# Designing a nanobody against a Burkholderia MmcQ/YjbR family DNA-binding protein

Target: MTSNPLSSPANDQPLGAAASRHADRYAPRIEAGGIVFHLRLAGGLRVEHIGIPFECRGRVFAIHRAPLLGVMQASRYDVADAATGWSIAGLRGDSVDEARAIALEALGRLSPAEWQRKFREMAKRS

Starting nanobody, numbered sequentially: QVQLAESGGGLVQAGGSLRLSCAASGRISRGYYMGWFRQAPGKERDFVAGITGQNGGTYYADSVKGRFTITRDNYKNTLYLQMDSLKPEDTAVYYCKGFRLNMRSGKRYVVWGQGTLVTVSS

All structures and binding outcomes here are predictions from computer models, not measurements.

## Trial 1

Problem: What is the predicted verdict on G53A in the nanobody's CDR2?

Solution: Neutral. Position 53 hydrogen-bonds to target E105 through its backbone, which alanine does just as glycine did. The starting design remains the reference, the best so far, on which each change is made.

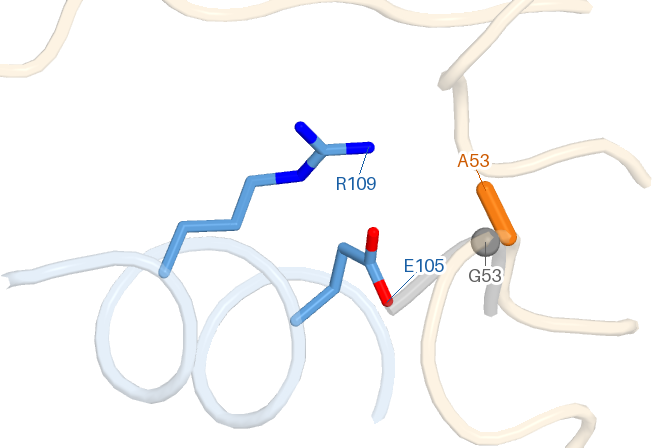
G53A near target E105 and R109, with the old side chain gray, the new one orange and target residues blue. Here and below, any dashes link polar atoms that lie close in one sampled model; a bond that most other predictions lack is treated as absent in the text.

## Trial 2

Problem: Does R108D in CDR3 compromise predicted recognition of the target?

Solution: Yes, severely. R108 lies against target G90 and R92 and hydrogen-bonds to their backbone. Aspartate removes a like-charge pairing with R92, yet the model cannot place the variant reliably. Losing a hydrogen-bond donor may matter more. The reference stands.

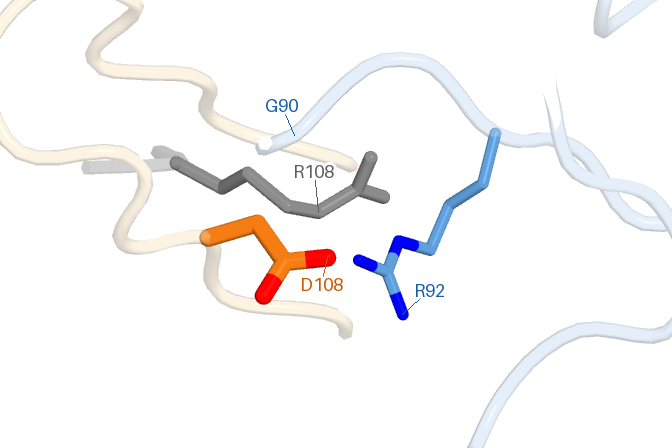
R108D with target G90 and R92.

## Trial 3

Problem: Is the variant with Y33D (CDR1), G53R and Y59N (CDR2), and R104L (CDR3) predicted to bind worse?

Solution: Yes, far worse, and no trustworthy pose emerges. In the reference, Y33 covers target E98, A101 and I102, while Y59 covers target A101 and L104. Removing both rings and putting an acid near E98 could be costly, but no single change can be blamed. None is kept.

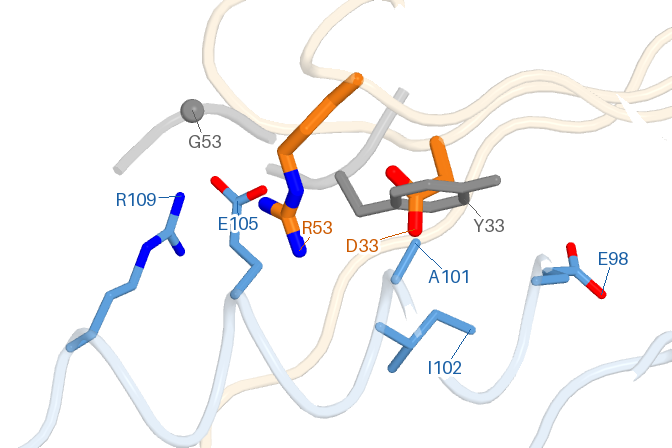
Y33D and G53R with target E98, A101, I102, E105 and R109.

## Trial 4

Problem: Should we expect Y32T (CDR1) with R108S (CDR3) to keep, gain or lose binding?

Solution: It is likely to gain. S108 retains the hydrogen bond to the target's G90 backbone without setting a positive charge beside target R92. Y32 only grazed target E105, and T32 makes no lasting contact. Binder K97 also gains a salt bridge to target D94. Charge relief may help, though the changes share the credit. This becomes the reference.

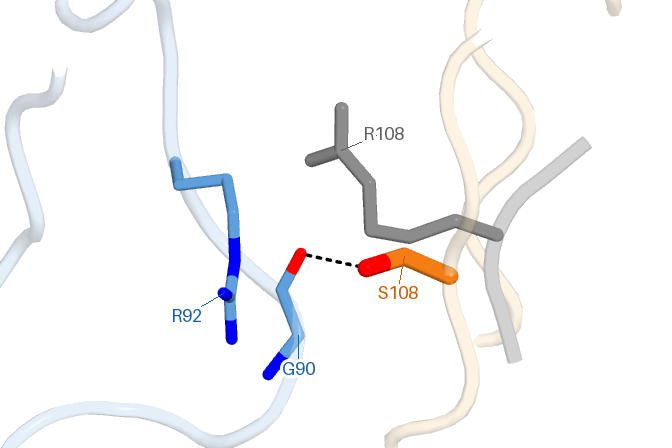
R108S with target G90 and R92.

## Trial 5

Problem: How does the prediction judge S108M?

Solution: Strongly detrimental. S108 hydrogen-bonds to the backbone of target G90, whereas the methionine variant has no dependable pose. Length alone is an unlikely cause, since arginine fitted. Like aspartate, methionine has no side-chain donor, which may be the shared problem. S108 stays.

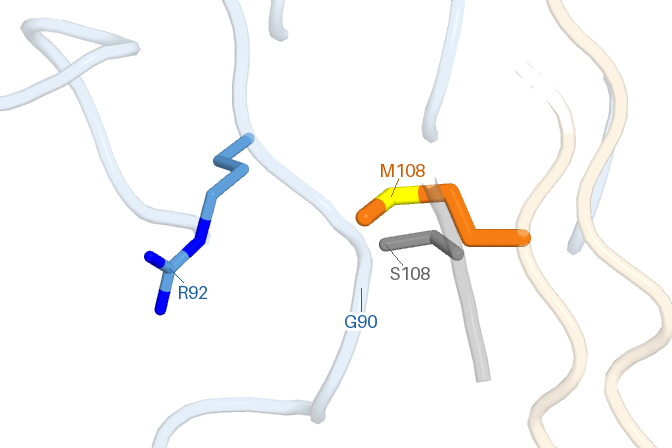
S108M with target G90 and R92.

## Trial 6

Problem: Does Q54T in CDR2 weaken modelled recognition?

Solution: Yes, greatly. Q54 only brushes target E105 and R109, while T54 hydrogen-bonds to E105 through both backbone and side chain. Elsewhere, binder F99 loses target R92, binder M103 loses target K118, and binder R100 approaches the like-charged target R109. These shifts may outweigh the local gain. The reference is unchanged.

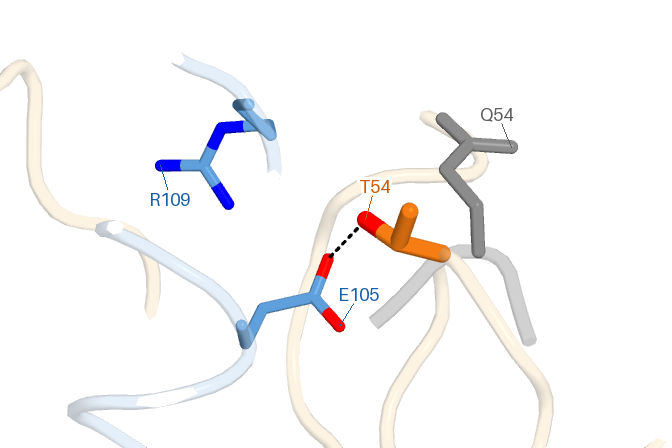
Q54T with target E105 and R109, the old binder laid onto the new pose.

## Trial 7

Problem: Is the variant combining G53N, Q54T and N55L in CDR2 with L101V in CDR3 expected to bind worse?

Solution: No, better. T54 again hydrogen-bonds to target E105 and now rests against target R109. L55 packs on E105 and bonds to it through its backbone, where N55 had no stable contact. N53 hardly engages, and V101 keeps leucine's contacts with target G90 and L91. Binder Y33 gains a hydrogen bond to target E98, although S108 loses its bond to target G90.

Q54T did poorly alone, so its effect appears to depend on the accompanying changes. All four enter the new reference.

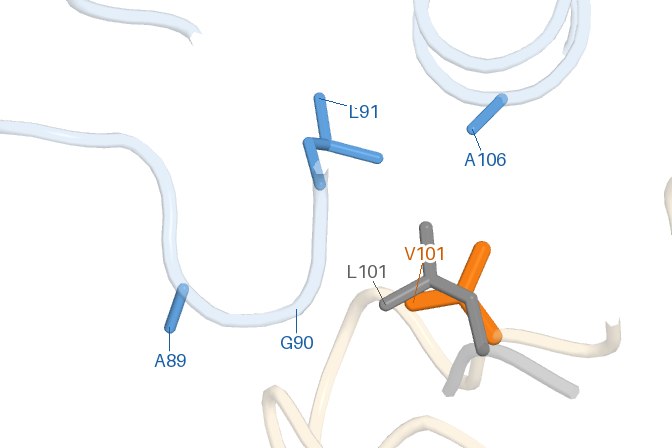
L101V with target A89, G90, L91 and A106.

## Trial 8

Problem: Would you expect F99Y in CDR3 to keep, gain or lose binding?

Solution: It is likely to lose. Both rings sit on target I102, and tyrosine adds a hydrogen bond to the target's G90 backbone. However, binder S108 stops packing on G90 and binder T54 leaves target R109. Accommodating the hydroxyl may displace other contacts. F99 stays.

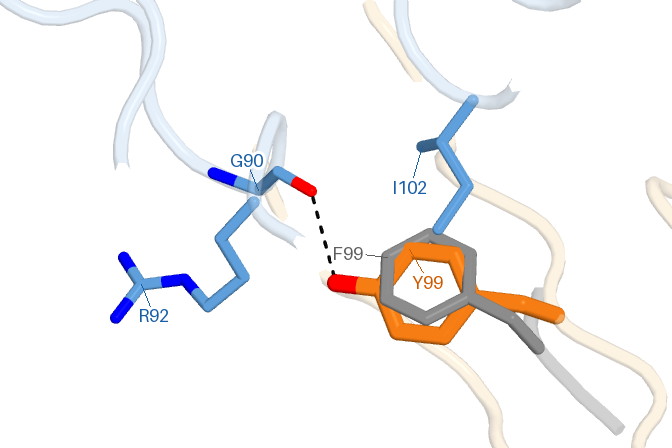
F99Y with target G90, R92 and I102.

## Trial 9

Problem: What is the computed verdict on T32W, N53G, L55N and S108G together?

Solution: Strongly detrimental. G53 gains a backbone hydrogen bond to target E105, but W32 scarcely reaches that glutamate, N55 lets go of it, and binder T52 loses its hydrogen bond to it. G108 no longer holds target G90. Both patches appear loosened, with no one change isolated. The reference stands.

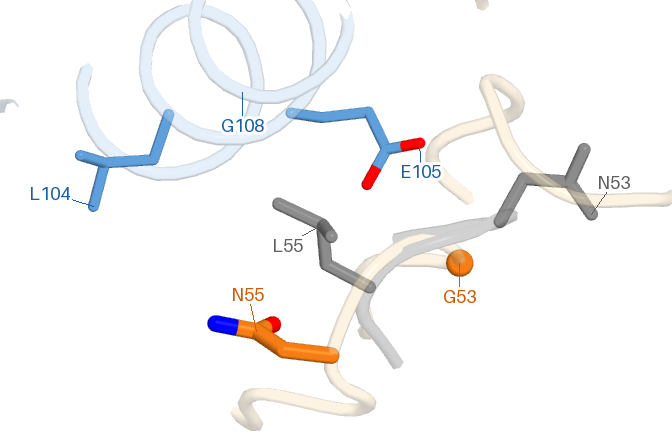
L55N and N53G with target L104, E105 and G108.

## Trial 10

Problem: Does V110S in CDR3 compromise predicted recognition?

Solution: No, recognition improves. Neither side chain makes steady contact with the target, so the effect is presumably indirect. Binder T54 gains a hydrogen bond to target R109, binder Y59 packs on target L104, and binder S108 recovers its bond to target G90. Binder R104 gives up a salt bridge to target E114. The variant becomes the reference.

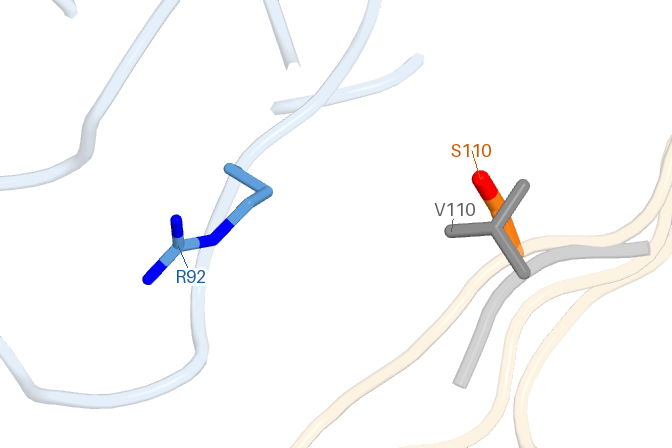
V110S with target R92.

## Trial 11

Problem: In the model, is the L55N variant going to bind worse?

Solution: Yes, far worse. L55 lies against target E105 and G108 and bonds to E105 through its backbone. N55 merely skims E105, and binder T52 loses its hydrogen bond there, although N53 gains one. This isolated change suggests that leucine's nonpolar bulk helps seat CDR2 on the target helix. L55 stays.

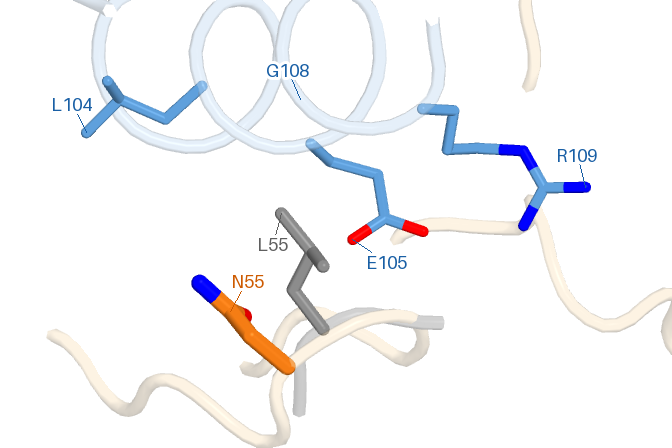
L55N with target L104, E105, G108 and R109.

## Trial 12

Problem: Is T52I in CDR2 expected to keep, gain or lose binding?

Solution: A loss is likely. Isoleucine preserves threonine's packing on target A101 and E105 but has no hydroxyl to bond to E105. The backbone bonds from binder T54 and L55 to E105 also disappear, suggesting that T52 helps organize the loop. T52 is retained.

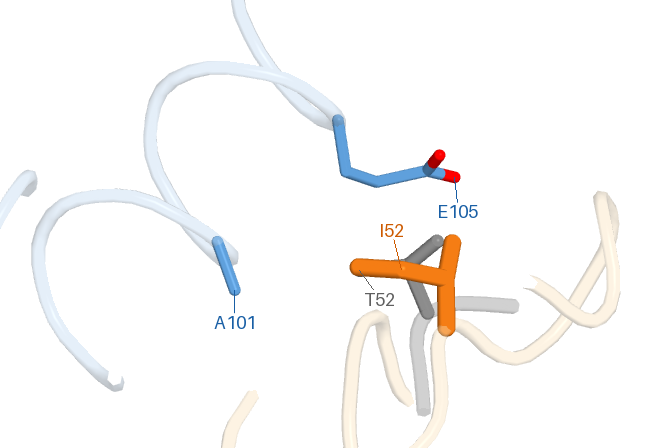
T52I with target A101 and E105.

## Trial 13

Problem: What verdict is predicted for T52N with G56H in CDR2?

Solution: Detrimental. N52 still touches target E105, but its hydrogen bond goes to the backbone of target A101 instead. H56 loses glycine's faint contact with E105. The bonds from binder Y33 to target E98 and binder T54 to target R109 also vanish. Either change could be responsible, and neither is kept.

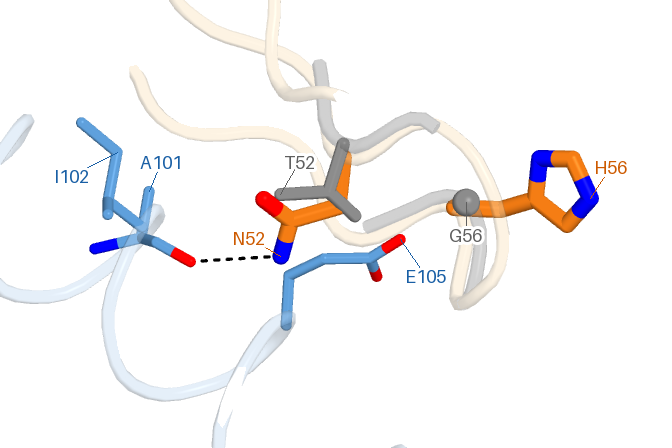
T52N and G56H with target A101, I102 and E105.

## Trial 14

Problem: Does F99R with R104K in CDR3 impair modelled recognition?

Solution: Yes. F99 packs on target R92 and I102. R99 keeps I102 and bonds to the target's G90 backbone, but brings positive charge near R92, and the backbone bond from binder G106 to G90 is lost. K104 turns a marginal contact with target E114 into a salt bridge, apparently without making up the difference. The reference stands.

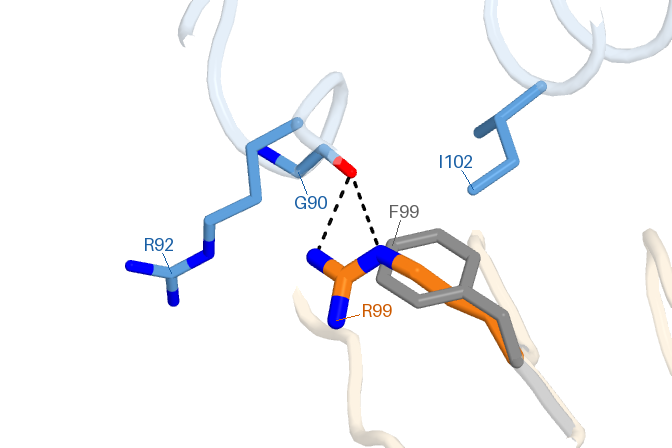
F99R with target G90, R92 and I102.

## Trial 15

Problem: Is the T52E variant predicted to bind worse?

Solution: Yes, by a wide margin. A hydroxyl that bonds to target E105 gives way to a negative charge beside it. Binder L55 also stops packing on target E105 and G108. Repulsion plausibly explains why this costs more than isoleucine did. T52 stays.

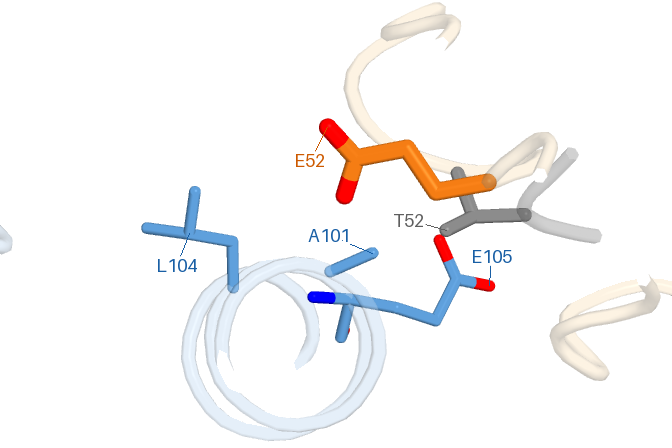
T52E with target A101, L104 and E105.

## Trial 16

Problem: Should Y59F in CDR2 be expected to keep, gain or lose binding?

Solution: It is likely to lose. Phenylalanine keeps tyrosine's contacts with target A101 and L104 and adds target R100. Nearby bonds rearrange: binder T52 loses target E105, and binder T54 trades target R109 for the target's backbone. Y59's hydroxyl has no evident bond to the target, so the contacts do not readily explain the drop. Y59 stays.

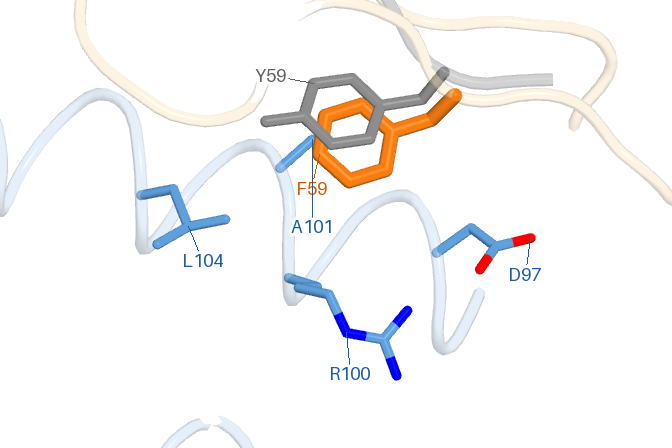
Y59F with target D97, R100, A101 and L104.

## Trial 17

Problem: What is the predicted verdict on Y33F, T52S, Y59F and R104W together?

Solution: Strongly detrimental. F33 loses tyrosine's hydrogen bond and packing with target E98. S52 still bonds to target E105 but no longer packs on target A101, while F59 keeps the old contacts. W104 spreads over target E114, R117 and K118, yet framework residues F37 and F47 lose target D94 and S95, respectively. The individual effects cannot be separated, and nothing is carried forward.

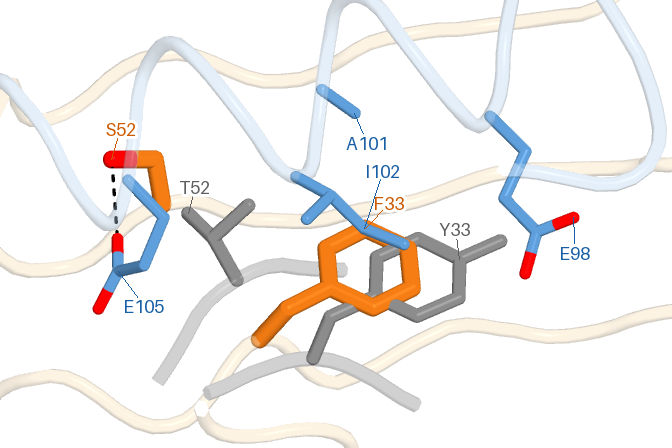
Y33F and T52S with target E98, A101, I102 and E105.

## Trial 18

Problem: Does combining Y59F, K97G, F99Y and V101I compromise predicted recognition?

Solution: Yes, severely, leaving no reliable pose. In the reference, CDR3's K97 forms salt bridges with target D94 and E98, which glycine cannot do, and V101 sits on target G90 and L91. Y59F and F99Y were each unfavorable alone, so K97G is only one suspect. The reference stands.

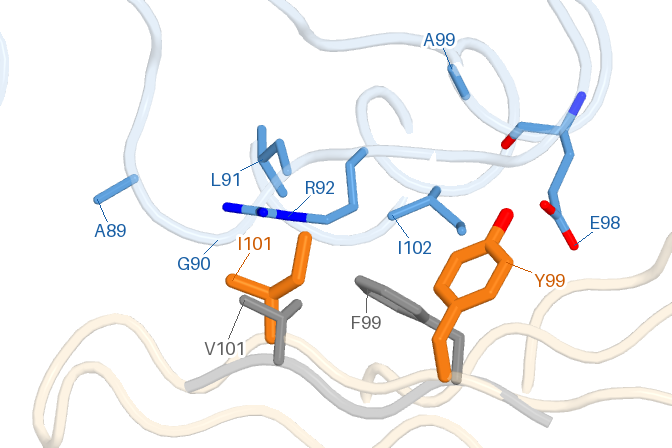
F99Y and V101I with target A89, G90, L91, R92, E98, A99 and I102, the variant laid onto the earlier design's pose.

## The best design

The design from trial 10 is best overall, with a confidently modelled interface and far better predicted binding than the start. It carries Y32T, G53N, Q54T, N55L, L101V, R108S and V110S.

Final sequence: QVQLAESGGGLVQAGGSLRLSCAASGRISRGTYMGWFRQAPGKERDFVAGITNTLGGTYYADSVKGRFTITRDNYKNTLYLQMDSLKPEDTAVYYCKGFRVNMRSGKSYSVWGQGTLVTVSS

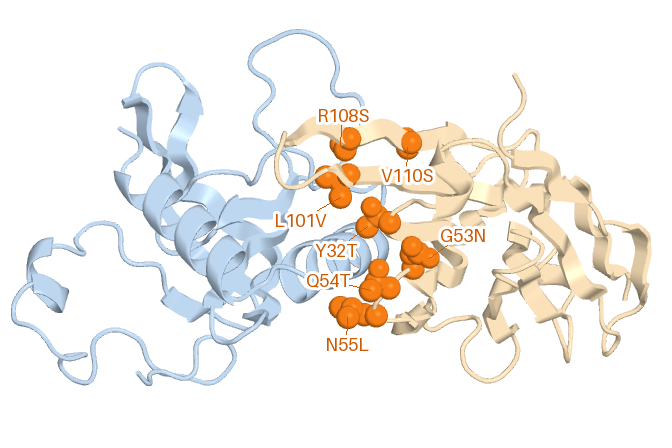
The whole final complex, target pale blue and binder pale orange, with side chains that differ from the start as orange spheres.

## What this target wants from a binder

Around target E105, the predictions favor a CDR2 that combines hydrogen bonding with close packing: threonine at 52, leucine at 55 and, in that setting, threonine at 54.

Along the same helix, they favor binder Y33 over target E98, A101 and I102, and binder Y59 over target A101 and L104. Binder K97 supplies positive charge for target D94 and E98, with framework F37 and F47 packing nearby, though these three were never changed singly.

At the target's G90–R92 loop, the favored CDR3 has nonpolar F99 and V101 and a hydrogen-bond donor at 108, serine in the best design. Binder M103 covers target L91, A106, L107 and L110, while serine at binder position 110 seems to help indirectly.

The predictions argue against an acid at binder position 52, asparagine replacing L55, phenylalanine at 59, tyrosine at 99, and aspartate or methionine at 108. Extra positive charge near target R92 also looks unhelpful. A new hydrogen bond or salt bridge is no assurance of better predicted binding when established contacts are lost elsewhere.